Our target was an AraC family transcriptional regulator from Pseudomonadota.

Target sequence: MSDTAAWIDLHDDDTGPLVVGRAGTQVNHDTAPHSHRRGQLIGCRRGVLSVGADTGHWVIPARHAIWLPPGRPHSSRMHGPFTGWSLYVAGPACQSLPDSPCTVAVSPLLWEAALRCAERANALPDPVQDRLAGVILDELRSMVPRPLGLPMPSDARLLRIARGLLADPARRQSLQAWAGWAALSPRTLSRRFVAETSLSFTAWTQRVRLLRSLEWLADGQSVTQVALDLGYDSVSAFIALFKRELGRTPAAYFGRQAPADRRMPSKLT

Starting nanobody, numbered sequentially along the chain: QVQLVESGGGLVQVGGSLRLSCVVSGSIGKIEAVGWYRQAPGKRREMVADIIIDEDLNYAGSVKGRFTISRDNAKKTSYLQMNNVKPEDTGVYYCRLLSRGLYWGQGTQVTVSS

The predicted pose of the binder on its target:
Amino acid sequence: MSDTAAWIDLHDDDTGPLVVGRAGTQVNHDTAPHSHRRGQLIGCRRGVLSVGADTGHWVIPARHAIWLPPGRPHSSRMHGPFTGWSLYVAGPACQSLPDSPCTVAVSPLLWEAALRCAERANALPDPVQDRLAGVILDELRSMVPRPLGLPMPSDARLLRIARGLLADPARRQSLQAWAGWAALSPRTLSRRFVAETSLSFTAWTQRVRLLRSLEWLADGQSVTQVALDLGYDSVSAFIALFKRELGRTPAAYFGRQAPADRRMPSKLT
Amino acid sequence: QVQLVESGGGLVQVGGSLRLSCVVSGSIGKIEAVGWYRQAPGKRREMVADIIIDEDLNYAGSVKGRFTISRDNAKKTSYLQMNNVKPEDTGVYYCRLLSRGLYWGQGTQVTVSS
């Protein structure tokens, strides 16, 4: 990857290639909140990426990517050694893409096109790069969001409850106790939570546990410790939830790694 | 490697005061939460107090008004000030950090004697 001013400007340059990319490996790295004109797709090969934005929290495990629409403020945290790539999509090309962040599974085609795009690292329009961008954009338009996002409510009282649960998923506090704290009836709390997040309170809490499990397992915590810290009475109950939601046991999910990464010294943001 | 070391536990008389400290070492990145938990024999570990992003302070109902959580970012230390302690406050107190992962200290014993 070039360190030129043109390369640095790719986040906000709509006159360059439709899609530009970077690939690399980072260890326990955070990015501060920021935004840029280009939309961004961040793909994960190894590790787990957590992304925070004003409307939610997303967790990106291996073989998945997150789409971040243009101009959306976001921050990120990398759990375990993170290996992946980032694509930056020019604003005009984003018009047919989702206008909210979402996590998606990465097809083998999209994966290889993204890697090739990242390797070519061009600051100027290039017909080969434009054809790769076309393939990437076609794949992006057909992607189906995965339930690896956690929508955050906007009401201040609901938001405080949501932050508390995100910080302590094991916290055993009834909906009635939360409602009392927030000066709402339990029915009002439940209905507003669905209205603002599209998830029942129970489903939302279960998703917190799923997303935290991905982050903590990627950072090297044992399956047993993660189950305990999420408030499960048995490891088997946690494994059953994880397998139901992700299709594999925690051990199978993290025991299977993508092939060794190509050497691509860059910083993903 | 993140490590949490508690100190300040011990024997305290009913109605007395005790201050627990938790020093964090290692590379922790952005902190999402710090907290204190306790466990009495034969019971589940329970939250006592925490500080969540933007200084949201939360307390268990049984300690509200008696305990105060605080932190000193320069010293990478969190504190639990325990005032007017009661026999039911006896247990092992653990500090907890949420950042890249969830981290626990080894625990410090607090024993309230009558």

All the structures and outcomes that follow came from computation, and none was measured in an experiment.

## Mutant 1: I28P+G29S+A33P+R96Y

We began with three swaps in the nanobody's CDR1 and one in CDR3. I28 had no steady partner, G29 grazed the target's D30 and R77, and A33 grazed its A167. R96 formed a salt bridge to target D168 and a hydrogen bond to the A167 backbone.

The combination was computed to be strongly unfavorable, with no reliable binding pose. Tyrosine could not supply arginine's charge, and the prolines may have distorted CDR1, but the effects could not be separated.

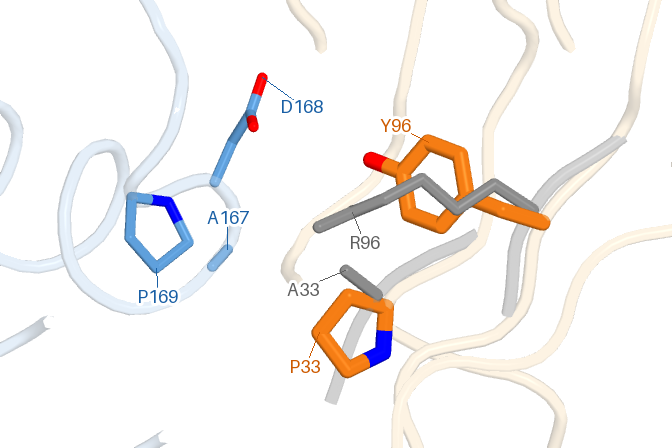
R96Y and A33P overlaid on the earlier pose near target A167, D168 and P169, with old side chains gray, new ones orange and target residues blue. Here and below, any dashes link polar atoms that lie close in one sampled model; the discussion ignores those that don't recur across predictions.

## Mutant 2: R100D

In CDR3, R100 made a salt bridge with target D30, packed against N28 and R77, and shared backbone hydrogen bonds with N28 and H79. It also sat close to R77's like charge.

Reversing its charge was computed to be highly unfavorable, and the model found no convincing complex. Any attraction to R77 apparently could not make up for losing arginine's reach and facing the acidic D30.

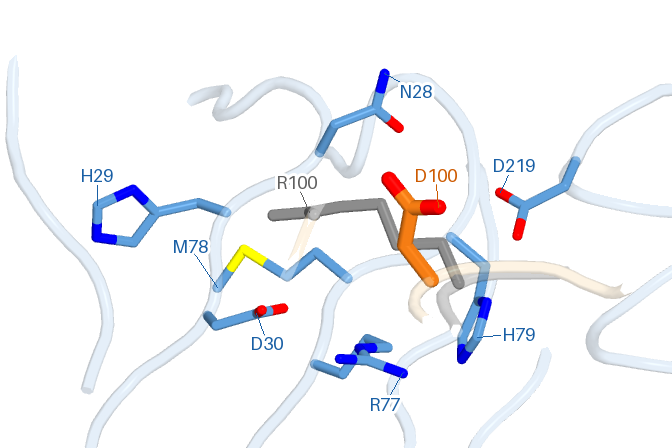
R100D overlaid on the earlier pose, with target N28, D30, R77 and H79.

## Mutant 3: N58F

Over in CDR2, N58 hydrogen-bonded to the target's R160. Phenylalanine here was computed to be very unfavorable, leaving the pose uncertain. Its ring could not accept that hydrogen bond as an amide does, which may explain the result.

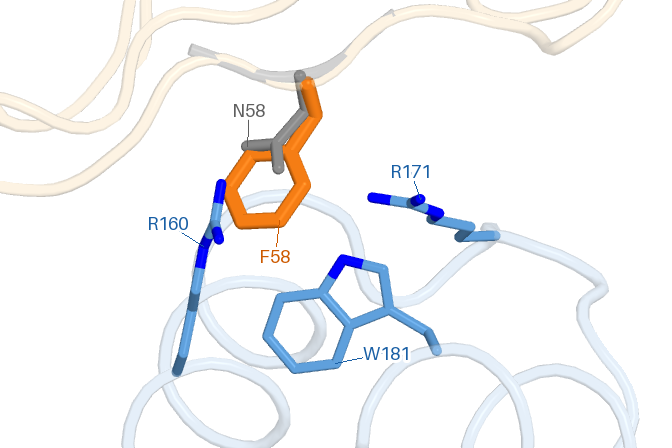
N58F overlaid on the earlier pose, with target R160, R171 and W181.

## Mutant 4: D54W

D54, also in CDR2, had no steady contact with the target. The swap to tryptophan was computed to be strongly favorable, and this mutant became the current lead.

Curiously, W54 had no steady contact either. Elsewhere on the binder, R100 gained packing against target H79, and Y103 gained a hydrogen bond to target D219. An indirect effect on loop shape or placement was possible, but the contacts at position 54 offered no explanation.

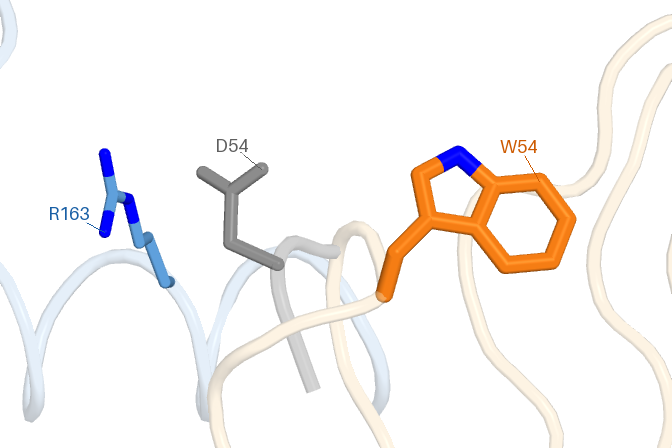
D54W, shown with target R163.

## Mutant 5: G29S+D56E+L57M+G101S

In the current lead, D56 formed a salt bridge with target R163, and the L57 backbone hydrogen-bonded to R160. G29 brushed the target's D30 and R77, while G101 in CDR3 brushed W216, D219 and Q221.

Mild as these swaps looked, together they were computed to be sharply unfavorable, and no dependable pose emerged. Losing the glycines may have restricted the loops, or the longer acid may have misplaced its charge.

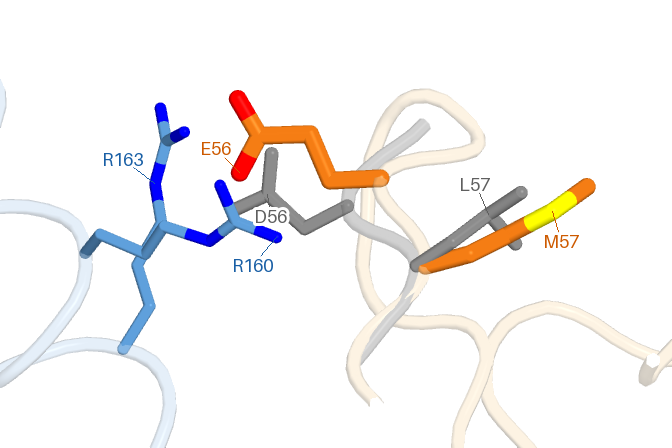
D56E and L57M overlaid on the earlier pose, with target R160 and R163.

## Mutant 6: E32D

E32 in CDR1 bridged the target's R77 and R212. Shortening it by one carbon was computed to be highly unfavorable, with no trustworthy complex. The charge was unchanged, so perhaps aspartate reached the arginines less well with the surrounding loops as they stood.

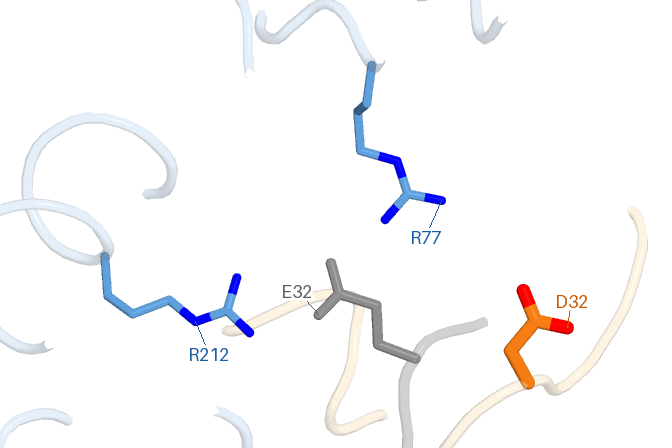
E32D overlaid on the earlier pose, with target R77 and R212.

## Mutant 7: E32D+A33G+L57F+R100N

These swaps involved E32's salt bridges, A33's slight contact with target A167 and L57's backbone bond to R160. They also replaced R100, which paired with target D30 and lay along N28, R77, M78 and H79.

The set was computed to be very unfavorable and gave no clear pose. E32D alone had already done as much, so we learned little about its companions.

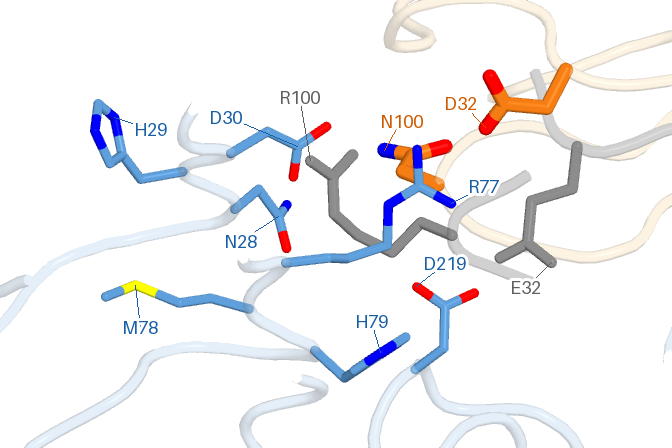
R100N and E32D overlaid on the earlier pose, with target N28, D30, R77 and H79.

## Mutant 8: I53F

I53 in CDR2 packed against target R163. On its own, phenylalanine was computed to be strongly unfavorable, and the binder could not be placed reliably. The larger ring may not have fitted the interface as it was then arranged.

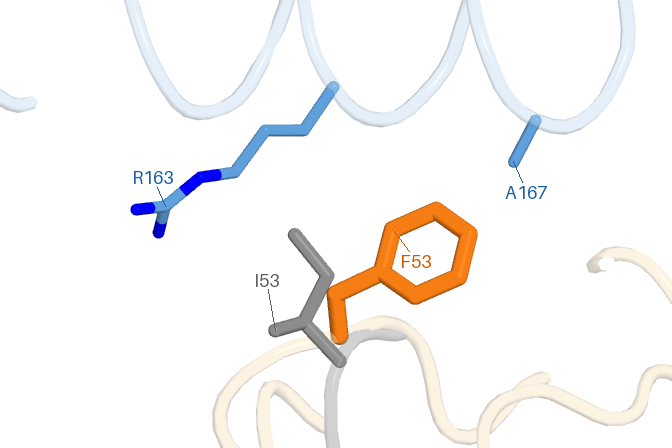
I53F overlaid on the earlier pose, with target R163 and A167.

## Mutant 9: L98Y

L98 in CDR3 rested on A167 and W216, both in target helices. For tyrosine, the computed effect was large and unfavorable, with no credible pose. A rigid ring with a polar tip was plausibly too bulky for this nonpolar spot.

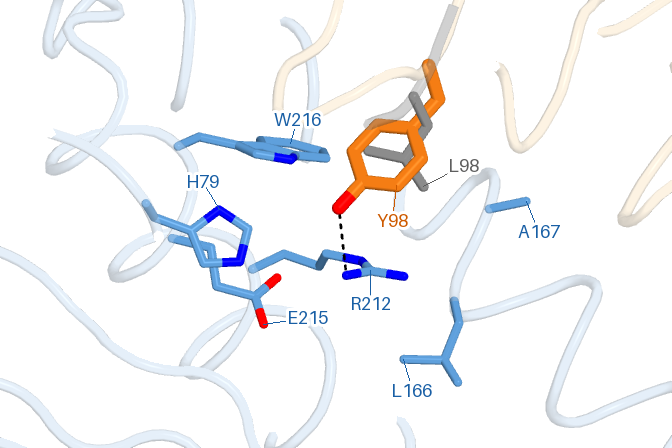
L98Y, shown with target L166, A167, R212 and W216.

## Mutant 10: L57R+R96G+L98V+S99M

Here L57 and S99 made backbone hydrogen bonds to target R160 and R77, respectively. R96 engaged D168 and the A167 backbone, and L98 packed on A167 and W216.

This mutant was computed to be highly unfavorable, and its placement was uncertain. Removing the R96 salt bridge and bringing a positive charge near R160 were both suspects, though neither was tested alone.

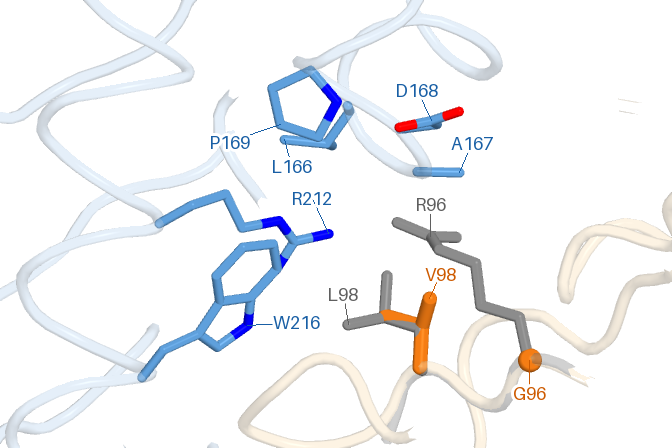
L98V and R96G overlaid on the earlier pose, with target A167, D168 and W216.

## Mutant 11: R100L

We returned to R100, with its salt bridge to target D30 and its packing on N28, R77 and H79. Leucine was computed to be very unfavorable, again without a dependable pose. Hydrocarbon alone apparently could not stand in for a long side chain with a charged, hydrogen-bonding tip.

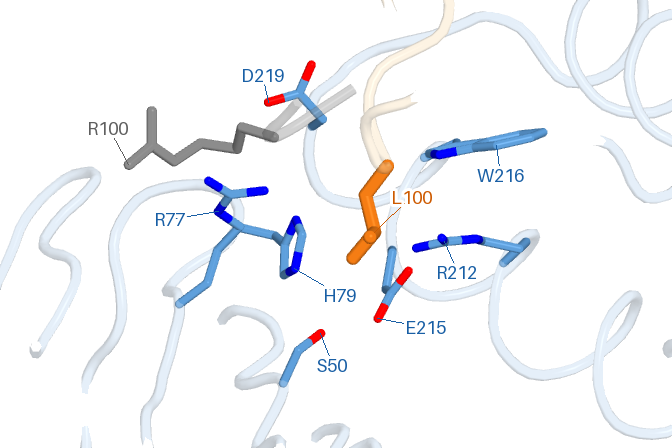
R100L overlaid on the earlier pose, with target R77, H79, W216 and D219.

## Mutant 12: I53V

This swap trimmed one carbon from I53, which lay against target R163. The small change was computed to be strongly unfavorable, and no convincing complex formed. Valine may have been too short to maintain the packing.

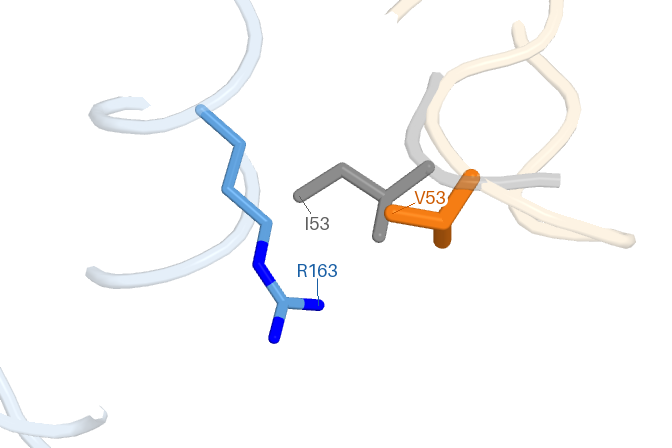
I53V overlaid on the earlier pose, with target R163.

## Mutant 13: I53V+D56N+L98Q+G101I

Before these swaps, I53 packed on target R163 and D56 paired with its charge. L98 covered A167 and W216, and G101 lightly touched W216, D219 and Q221. Together, the changes were computed to be highly unfavorable.

This time we could inspect a pose. V53 had no steady contact, N56 merely grazed R160, and Q98 kept only W216, although I101 packed on W216 and D219. The binder's I52 also left R163, and R100 lost its hydrogen bond to N28 and its packing on H79. The new packing probably could not offset the release of R163.

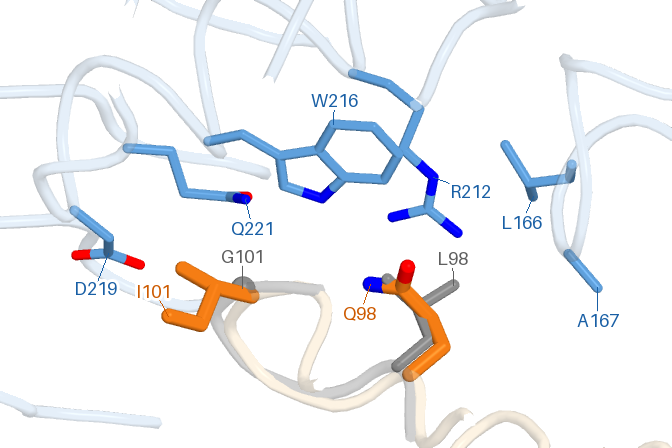
L98Q and G101I, shown with target A167, W216, D219 and Q221.

## Mutant 14: D56W

Next came D56 by itself, the salt-bridge partner of target R163. Tryptophan was computed to be very unfavorable, with no reliable pose. Every mutant altering D56 had fared poorly, suggesting that a short acid suited this basic patch.

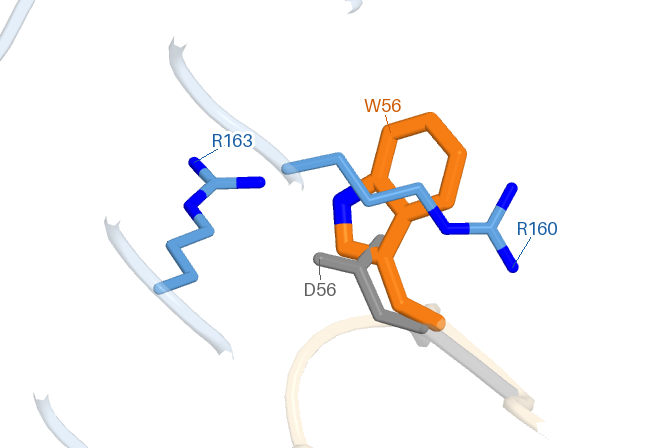
D56W overlaid on the earlier pose, with target R160 and R163.

## Mutant 15: G29Q+N58W+L98M+R100D

G29 skimmed target D30 and R77, N58 bonded to R160, L98 packed on A167 and W216, and R100 paired with D30. Replacing all four was computed to be sharply unfavorable and left the pose unresolved. R100D had done that alone, so the other swaps could not be judged.

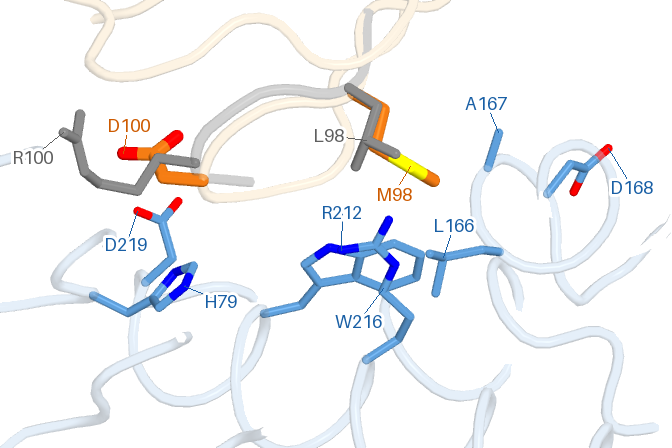
R100D and L98M overlaid on the earlier pose, with target H79, A167, W216 and D219.

## Mutant 16: K30Y+E32D+I53F+L98V

The binder's K30 made backbone hydrogen bonds to the target's D30 and R77. E32 bridged R77 and R212, I53 packed on R163, and L98 sat on A167 and W216. This combination was computed to be favorable, and it became the current lead, with W54 retained.

Y30 packed on target R77 and H79 and hydrogen-bonded to D219. D32 kept both salt bridges and added packing on A167, F53 spread across R163, L166 and A167, and V98 moved onto D168.

Other binder residues adjusted too. E55 gained a salt bridge to R163, R100 gained one to D219, and the S99 backbone bonded to W216. Meanwhile, Y37 lost D168 and I52 lost R163.

Remember that E32D and I53F had each been strongly unfavorable alone. The binder seemed to have settled into a shifted position that accommodated them, but no single swap could take the credit.

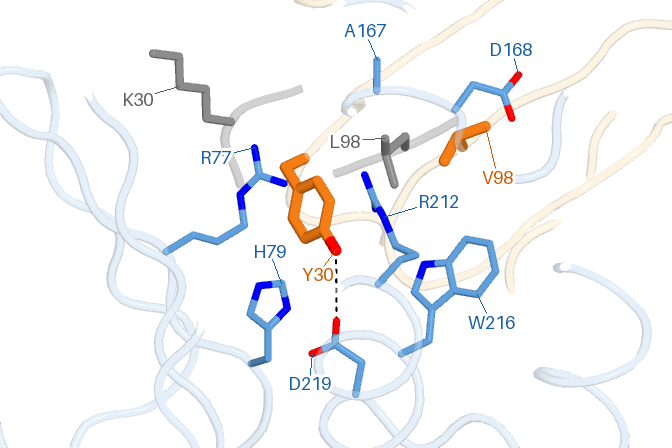
L98V and K30Y, shown with target R77, H79, A167, D168 and D219.

## Mutant 17: R100H

R100 now packed on target D219 and formed a salt bridge with it, while hydrogen-bonding to N28 and, through its backbone, to Q221. Histidine was computed to be strongly unfavorable.

H100 still packed on D219 and hydrogen-bonded to it, and binder I52 regained R163. However, the salt bridge and the bonds to N28 and Q221 were gone. Histidine, shorter and mostly neutral, probably lacked the necessary reach and charge.

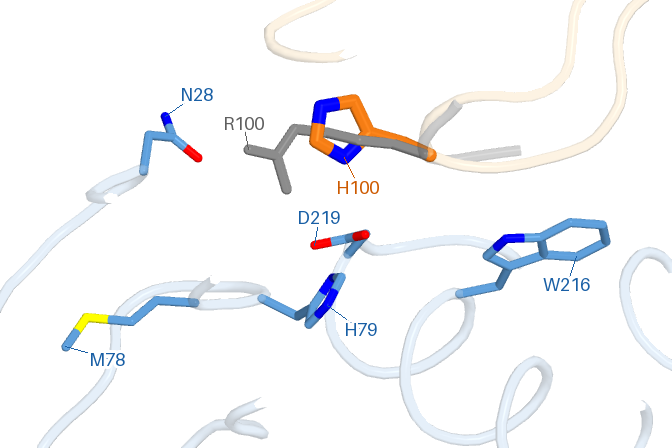
R100H, shown with target N28, H79, W216 and D219.

## What the predictions favored

The best design overall was mutant 16, carrying K30Y+E32D+I53F+D54W+L98V. It was computed to be far more favorable than the starting nanobody, with a confidently modelled interface.

Final sequence: QVQLVESGGGLVQVGGSLRLSCVVSGSIGYIDAVGWYRQAPGKRREMVADIIFWEDLNYAGSVKGRFTISRDNAKKTSYLQMNNVKPEDTGVYYCRLVSRGLYWGQGTQVTVSS

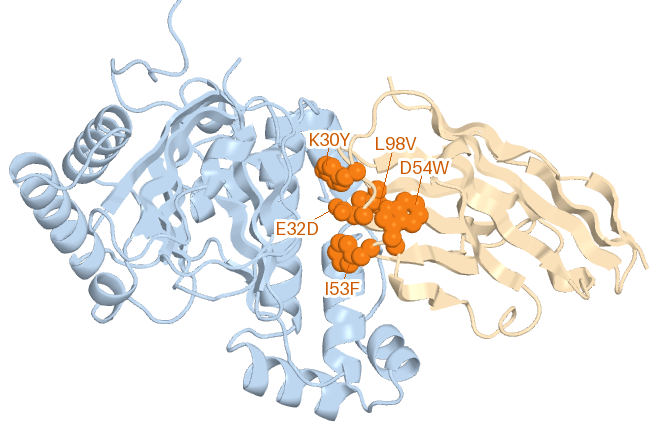
The final complex, with the target pale blue, the binder pale orange and side chains that differ from the start as orange spheres.

So what did this target want? The predictions favored acids facing its arginines: binder D32 against R77 and R212, E55 and D56 against R163, and D50 against R171. Its acids were met by binder arginines, R96 at D168 and R100 at D219, and the amide of N58 suited R160.

Packing came from binder Y30 on R77 and H79, F53 on the R163 to A167 helix, I52 on A167, V98 on D168, and L102 on W216 and D229. Tryptophan at 54 was favored without any steady contact.

The predictions argued against replacing R100 or D56, putting a ring at 58 or 98, and trimming position 53 to valine. They favored D32 and F53 only as part of the set with Y30 and V98, so those swaps were best kept together.